The target is a bacterial diamine N-acetyltransferase.

Target sequence: MAVQVTVRMIRKNDLEAVVAIDKLITGQERREYYQRKLAMALDNEHNVNASVVAEVGGKVVGFMMGDVLFGEYGIADSSATIDTLGVHPDFQKHGVASDLMDQFLMNMKAANVKKIYTLVNWNDFALEGFFSRHKFQPSKRISLELQLP

Starting minibinder: MDEFEKFLKELLEILKKEVKKHPEKFDLFEDFDIDDPIDQQKLLAAEIFKMAREAGYGEDEEVYI

This is the structural model for those sequences.
Amino acid sequence: MAVQVTVRMIRKNDLEAVVAIDKLITGQERREYYQRKLAMALDNEHNVNASVVAEVGGKVVGFMMGDVLFGEYGIADSSATIDTLGVHPDFQKHGVASDLMDQFLMNMKAANVKKIYTLVNWNDFALEGFFSRHKFQPSKRISLELQLP
Amino acid sequence: MDEFEKFLKELLEILKKEVKKHPEKFDLFEDFDIDDPIDQQKLLAAEIFKMAREAGYGEDEEVYI
Repeated sequence: MAVQVTVRMIRKNDLEAVVAIDKLITGQERREYYQRKLAMALDNEHNVNASVVAEVGGKVVGFMMGDVLFGEYGIADSSATIDTLGVHPDFQKHGVASDLMDQFLMNMKAANVKKIYTLVNWNDFALEGFFSRHKFQPSKRISLELQLP
Repeated sequence: MDEFEKFLKELLEILKKEVKKHPEKFDLFEDFDIDDPIDQQKLLAAEIFKMAREAGYGEDEEVYI
């Protein structure tokens, strides 16, 4: 039984849906985080909007947000990041995350993005399998951190 | 030591042996050094990524970032 999913660019009015989905998944309200991400995504003068949402029956049920990073002095040999991804629990297992990814990849190719980055915890096997099926590979970079007081 | 850290250590010891016996089975990058801790980390990450794919993890798309 296929769910009809439509993926589109994120809009200002999607904030409440994204925050609600994130709260259903994590139990936390990270409103200020998503407000900042959305503001950056919609700042057409300084950024390319890389963020998409998935709709079923006109309702937002999923999101994938990222950034396009430009080279120095406006040179467009650019990369992108995937910063956050979530699907409403009632719509998981219906291909929504793949639909989000497929549209994100098409948009990045159209924008002449050459490489896409993300971070995955080593023990998050579901996310690793998901990215691997979408042809991601381990990068030449390692992630480093320093704990501050 | 938690169970995942134990898994990683055991996996690394297996991979060290397998890379020495069958280097052609691995997509080793140039200048790979099996005794370099950073290269060991890269090998582990690549193998876990491959294992997650082959075992079908994430096919149900219960994923979140």

All structures and binding outcomes here were computed, not measured.

The first mutant was F49L/E62D/I65L. Binder Phe49 lay against target Glu128, Phe131, Ser132, Phe136 and Pro138. In the binder's tail, Glu62 formed a salt bridge with target Lys93, and Ile65 touched target Thr84, Leu85, Leu127 and Phe131. The predicted result was an improvement in binding, and this became the parent sequence. Leu49 covered a smaller patch, Asp62 traded the salt bridge for a hydrogen bond to target Gln92, and Leu65 additionally reached target Ile82 and Asp83. Leucine may fit that last pocket better, though no edit was tested alone.

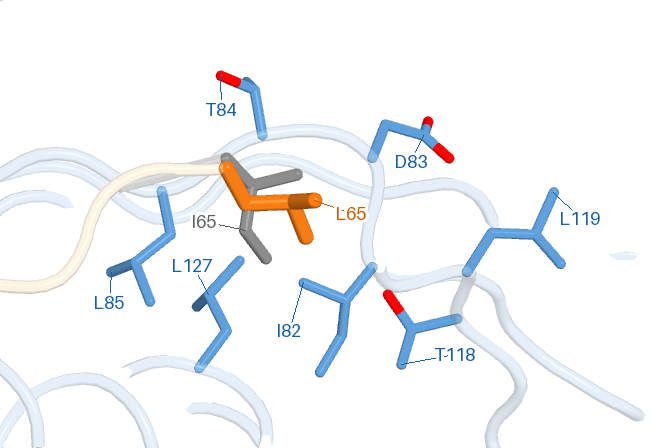
I65L near target Ile82, Leu85 and Leu127, with the old side chain gray, the new one orange and target residues blue. In every panel, a dashed line is a polar contact in that particular model; the text follows the consensus of the predictions, so the two can differ.

Next came F4E/A45I/Y57I/E61N. Binder Phe4, Ala45 and Tyr57 together covered target Trp122 and Phe125, while binder Glu61 hydrogen-bonded to the target backbone at Val96 through Ser98. The computed binding call was a large loss. The mutant could not be placed reliably, but stripping two rings from an aromatic patch is a plausible cause.

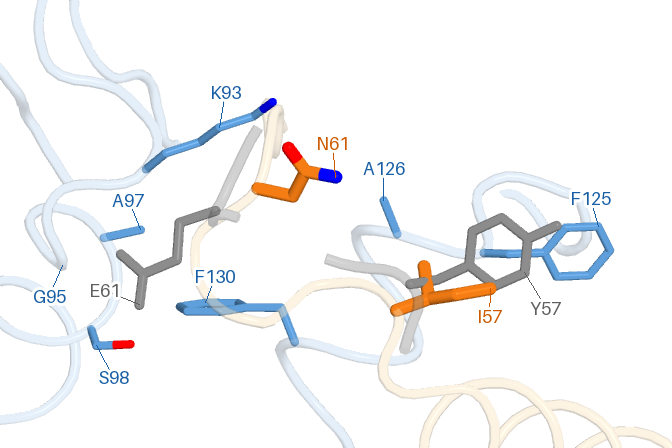
E61N and Y57I with target Gly95, Ala97, Ser98 and Phe125.

F4H/A45V/L49M/E59Y changed the binder's Phe4 and Ala45, both on target Trp122, its Leu49, on target Glu128, Gln137 and Pro138, and its Glu59, on target Arg133. Introduced together, these edits were a predicted setback. No dependable bound structure emerged to explain it. Both this mutant and the previous one replaced Phe4 and enlarged Ala45, which makes those changes suspects.

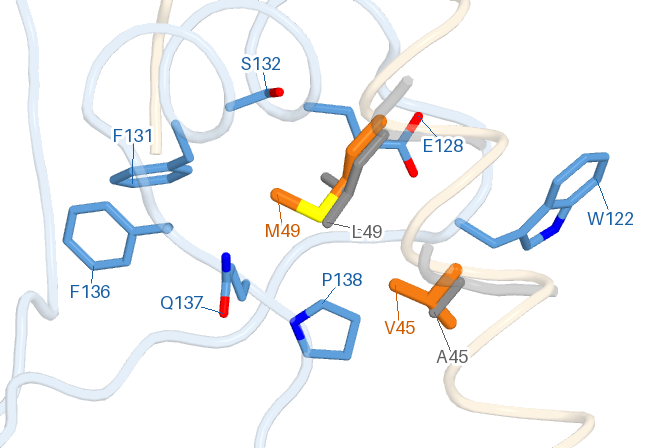
L49M and A45V with target Trp122, Glu128 and Pro138.

E61N alone revisited the binder glutamate that bonded to the start of the target helix at Val96 through Ser98. In the model, it made the binder neither tighter nor looser than the parent sequence, which was retained. Asn61 kept the hydrogen bonds to target Ala97 and Ser98, so a neutral amide apparently serves about as well as glutamate here. The second mutant's loss therefore probably involved its other edits.

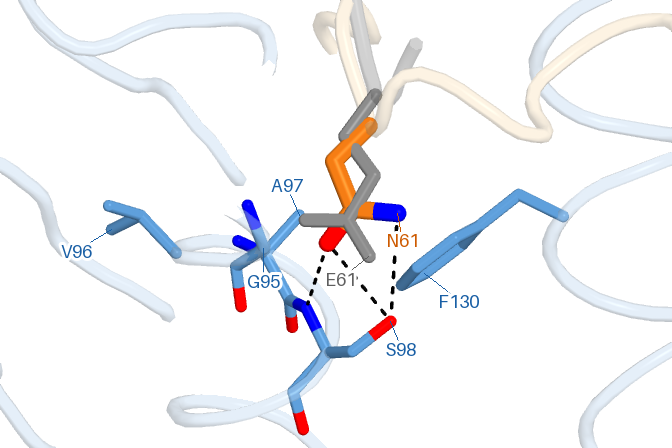
E61N beside target Gly95, Val96, Ala97 and Ser98.

K42L replaced a lysine in the binder's second helix that only grazed target Pro138, Ser139 and Lys140. The expected result was essentially no change in binding, and the edit was set aside. Leu42 rested against target Lys140, a contact probably too peripheral to matter much.

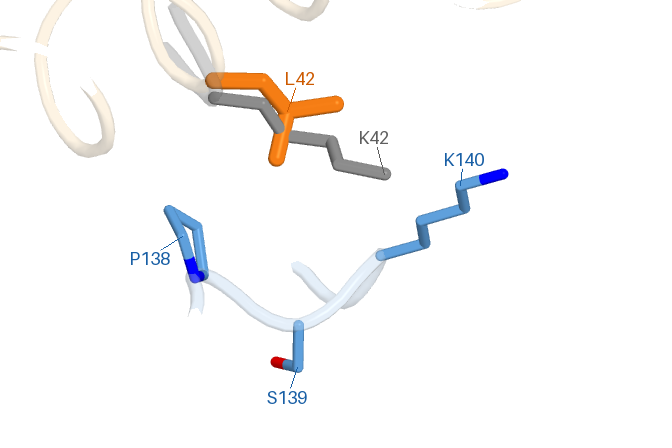
K42L beside target Pro138, Ser139 and Lys140.

A46L, one helical turn along, enlarged an alanine that touched target Pro138. The computed call was no real change, so the parent sequence stayed. Leu46 still touched only that proline, suggesting that the extra bulk found nothing more to cover.

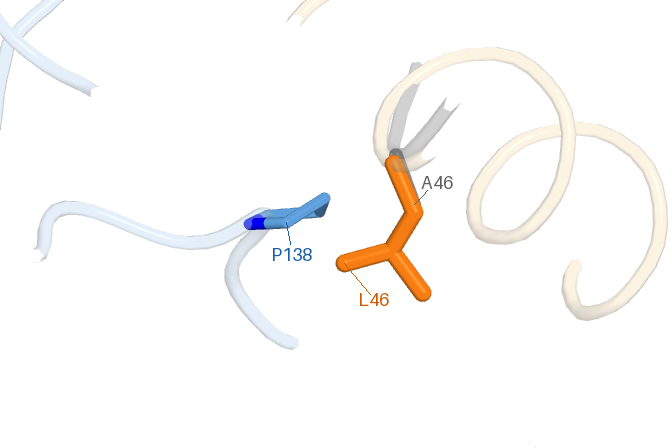
A46L next to target Pro138.

E61D shortened the acidic side chain that reached target Val96, Ala97 and Ser98. This edit was a predicted improvement and was carried forward. Asp61 hydrogen-bonded along the target backbone from Lys93 to Ala97 and touched target Val87 and Gln92, while binder Glu59 gained a salt bridge to target Arg133. Backbone NH groups where a loop enters a helix often cradle an anion, and the shorter side chain seems to seat its carboxylate in such a site.

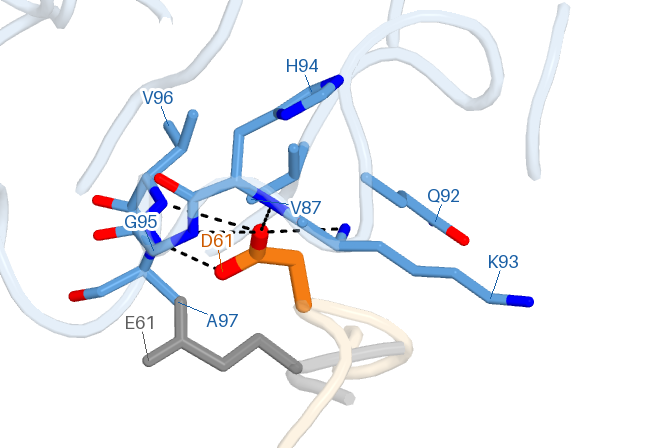
E61D with target Val87 and the stretch from Gln92 to Ala97.

L8P/A45S/A52E/R53Q altered both binder helices. Leu8 and Ala45 had touched target Trp122, Ala52 sat against target Phe125 and Glu128, and Arg53 hydrogen-bonded to target Ser132. The mutant was modelled as a much looser binder, with no trustworthy placement. Proline could disrupt the first helix, and Glu52 could repel target Glu128, but these effects were not separated.

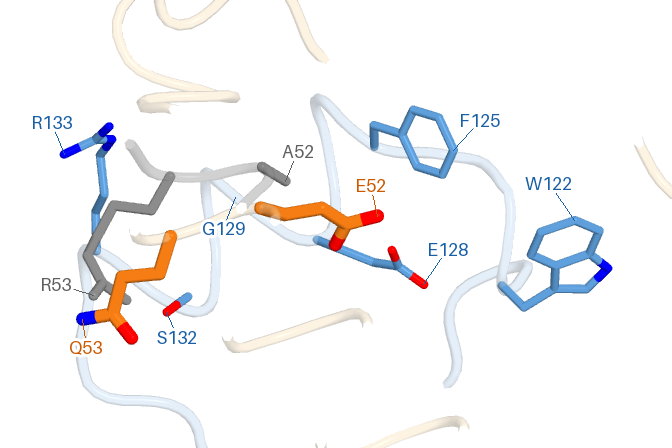
A52E and R53Q with target Phe125, Glu128, Ser132 and Arg133.

In L8K/I14E/Q41K/A46K, the binder's Leu8 and Gln41 had contacted target Trp122, its Ala46 had contacted target Pro138, and its Ile14 had no consistent partner. Taking on these edits improved predicted binding, and all four entered the parent sequence. Lys8 and Lys41 both lay against the tryptophan, Lys46 added a hydrogen bond to target Gln137, and Glu14 stayed off the interface. Lysine can offer a ring both a hydrocarbon stem and a cation, which may have helped, although the credit belongs to the set.

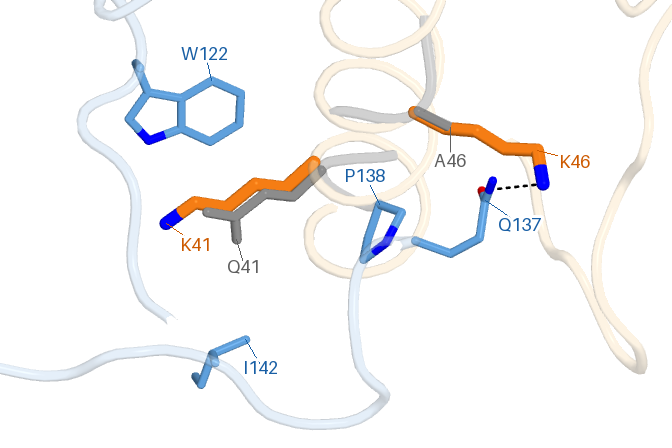
A46K and Q41K with target Trp122, Gln137 and Pro138.

L49F/A52E changed two binder neighbours of target Glu128, with Leu49 also touching target Ser132, Gln137 and Pro138, and Ala52 target Phe125. The computed call was a large loss, and the binding mode was uncertain. Both mutants containing A52E fared badly, consistent with crowding or repulsion near Glu128, though Phe49 may share the blame.

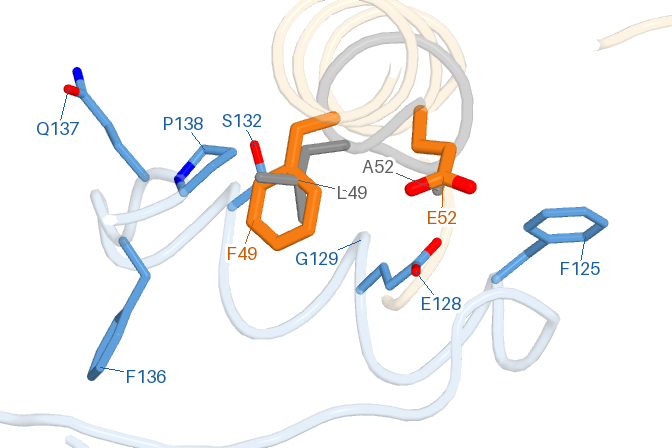
L49F and A52E with target Phe125, Glu128, Ser132 and Pro138.

R53K/Y57S/D61N/L65I replaced the binder's partners for, respectively, target Ser132, Phe125, the Lys93 to Ala97 backbone and the pocket around Leu85. The combination was a major predicted setback and gave no reliable complex to inspect. Losing the seated carboxylate and the tyrosine ring could both have contributed.

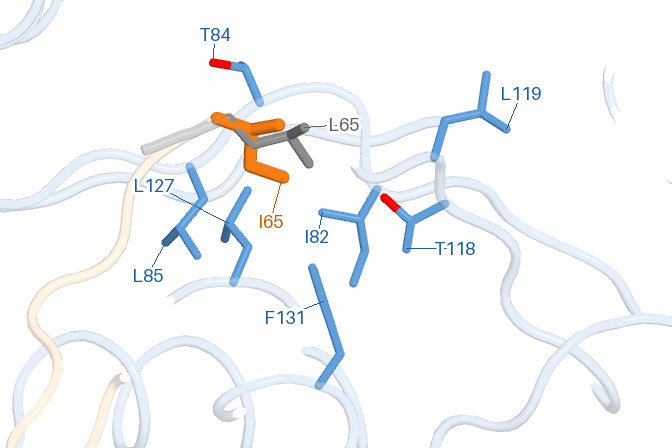
L65I among target Ile82, Thr84, Leu85, Leu127 and Phe131.

L49F/L65F exchanged two binder leucines, one between target Glu128 and Pro138, the other among target Ile82, Leu85, Leu127 and Phe131. The model made this a far looser binder than the parent sequence. Yet Phe49 added contacts with target Phe131 and Phe136, and Phe65 kept all of leucine's partners. Elsewhere, binder Asp60 lost its backbone hydrogen bond to target Lys93, and binder Ala45 lost touch with Pro138. The rings may have nudged the binder out of position, so more contacts need not mean a better fit.

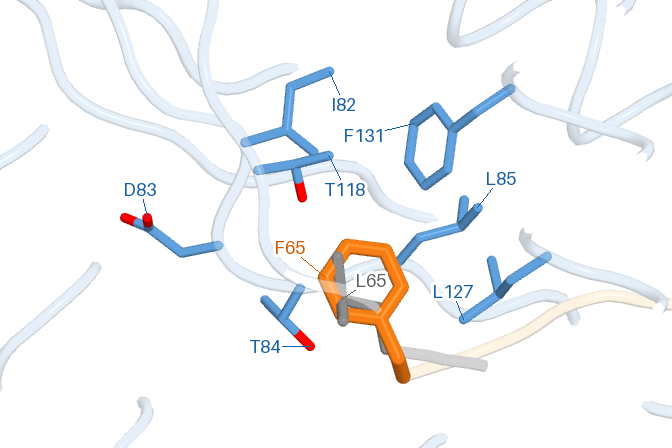
L65F among target Ile82, Leu85, Leu127 and Phe131.

F29E changed a binder loop residue with no lasting target contact. The predicted result was about the same binding, and the edit was not kept. Glu29 only brushed target Lys140, presumably too loosely for the opposite charges to help.

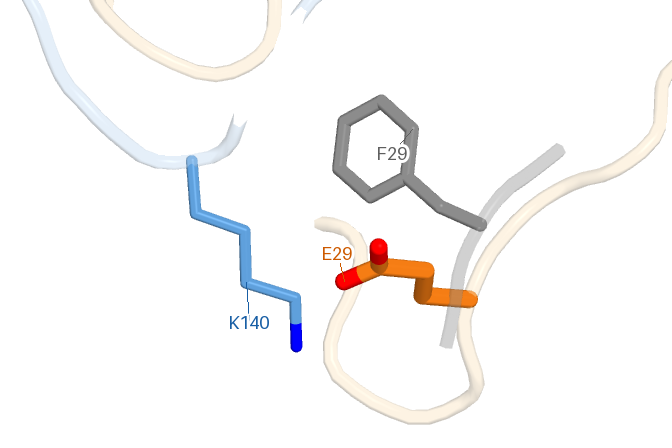
F29E near target Lys140.

Y57A/D60Y/L65V edited the binder's tail, where Tyr57 touched target Phe125, Asp60 touched target Lys93, and Leu65 reached target Ile82 and Asp83. The computed call was a large loss. Ala57 and Tyr60 kept their partners and backbone hydrogen bonds, but Val65 fell short of Ile82 and Asp83, and the salt bridge from binder Glu59 to target Arg133 disappeared. An underfilled pocket and a smaller surface against Phe125 are both plausible causes.

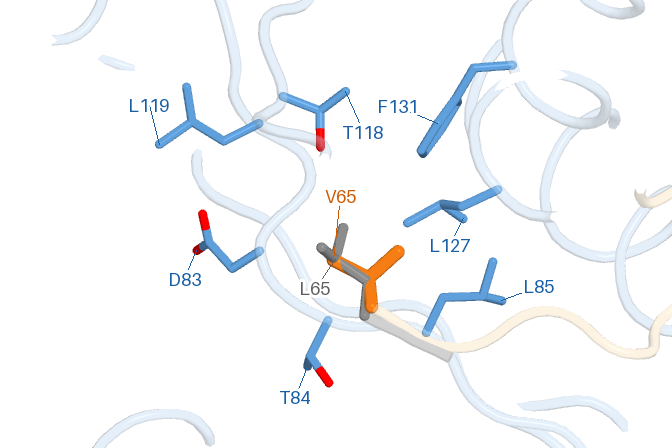
L65V with target Asp83, Thr84, Leu85, Leu127 and Phe131.

D61E lengthened the binder aspartate that bonded to the target backbone from Lys93 to Ala97. This reversion was a predicted setback. Glu61 shifted back to target Ala97 and Ser98, giving up the hydrogen bonds to Lys93 through Val96. Since the charge was unchanged, side-chain length is the likely explanation.

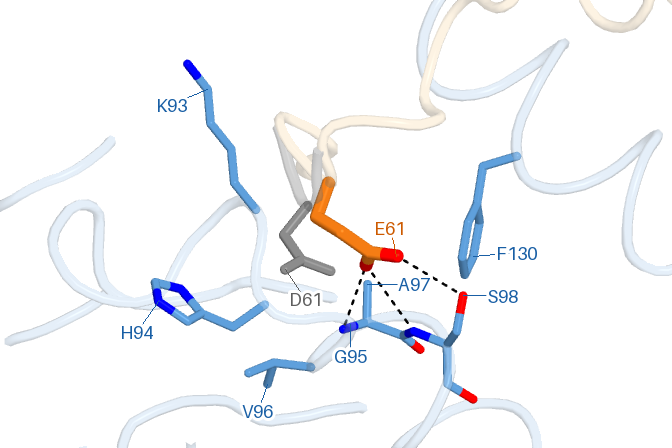
D61E along the target stretch from Lys93 to Ser98.

Y57M/Y64Q replaced two binder tyrosines. Tyr57 lay on target Phe125, while Tyr64 hydrogen-bonded to target Asp22 and Arg30 and leaned on target Ile25 and Thr26. The mutant was predicted to bind more loosely than the parent sequence. Met57 preserved its contacts, whereas Gln64 kept only Ile25. That points toward position 64, though neither edit was isolated.

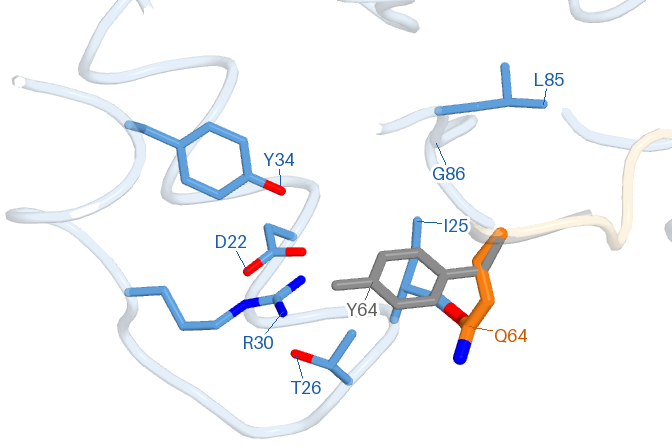
Y64Q with target Asp22, Ile25, Thr26 and Arg30.

D36N/K42L changed binder Asp36, a loop residue without a regular target partner, and binder Lys42, which by then touched target Lys140. The predicted result was an improvement, and both edits were kept. Asn36 made no steady contact, and Leu42 only skimmed target Pro138 and Ser139, so the contacts do not explain the gain. K42L had been neutral earlier, so D36N or the intervening edits may have made the difference.

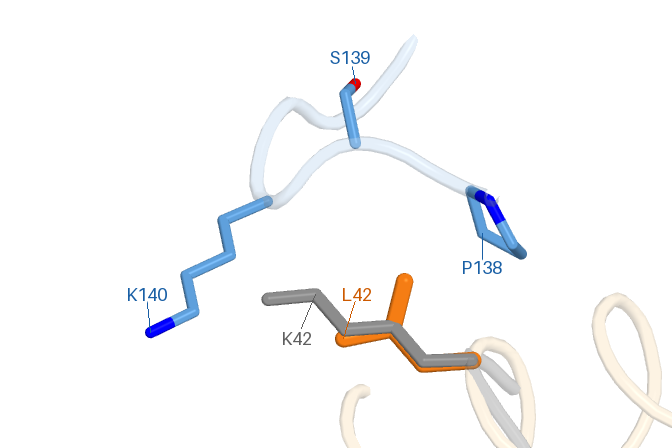
K42L with target Pro138, Ser139 and Lys140.

That mutant was the best design overall, with far better predicted binding than the start. It carried L8K/I14E/D36N/Q41K/K42L/A46K/F49L/E61D/E62D/I65L.

Final sequence: MDEFEKFKKELLEELKKEVKKHPEKFDLFEDFDIDNPIDQKLLLAKEILKMAREAGYGEDDDVYL

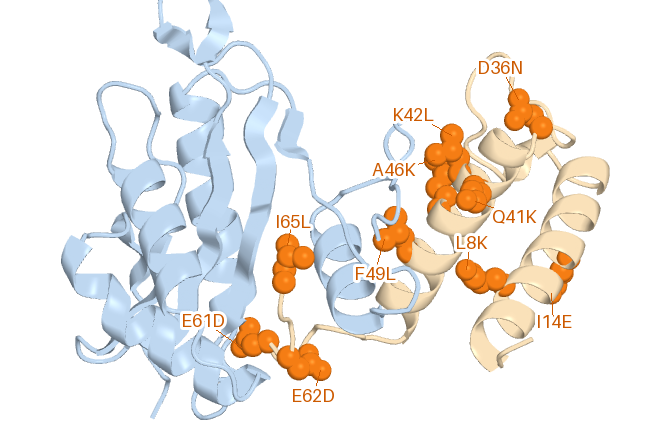
The final complex, with the target pale blue, the binder pale orange and side chains that differ from the start as orange spheres.

For this target, the predictions favor a binder whose tail fits several distinct sites. The best-supported choice is aspartate at binder position 61, against the target backbone from Lys93 to Ala97, since it beat glutamate in single edits made in both directions. Evidence from combined edits favors leucine at 65 for the hydrophobic pocket around target Leu85, and tyrosine at 64 to bond with target Asp22 and Arg30.

The predictions also favor keeping target Trp122 and Phe125 covered, here with the binder's aromatic Phe4 and Tyr57, its small Ala45 and Ala52, and its long Lys8. Binder Leu49 suits the surface beside target Pro138, and binder Arg53 supplies a hydrogen bond to target Ser132. The changes to avoid, each seen only alongside others, are proline in the first helix, an acid at 52 facing target Glu128, phenylalanine at 49 or 65, valine at 65, and replacement of the aromatic residues at 4, 57 and 64.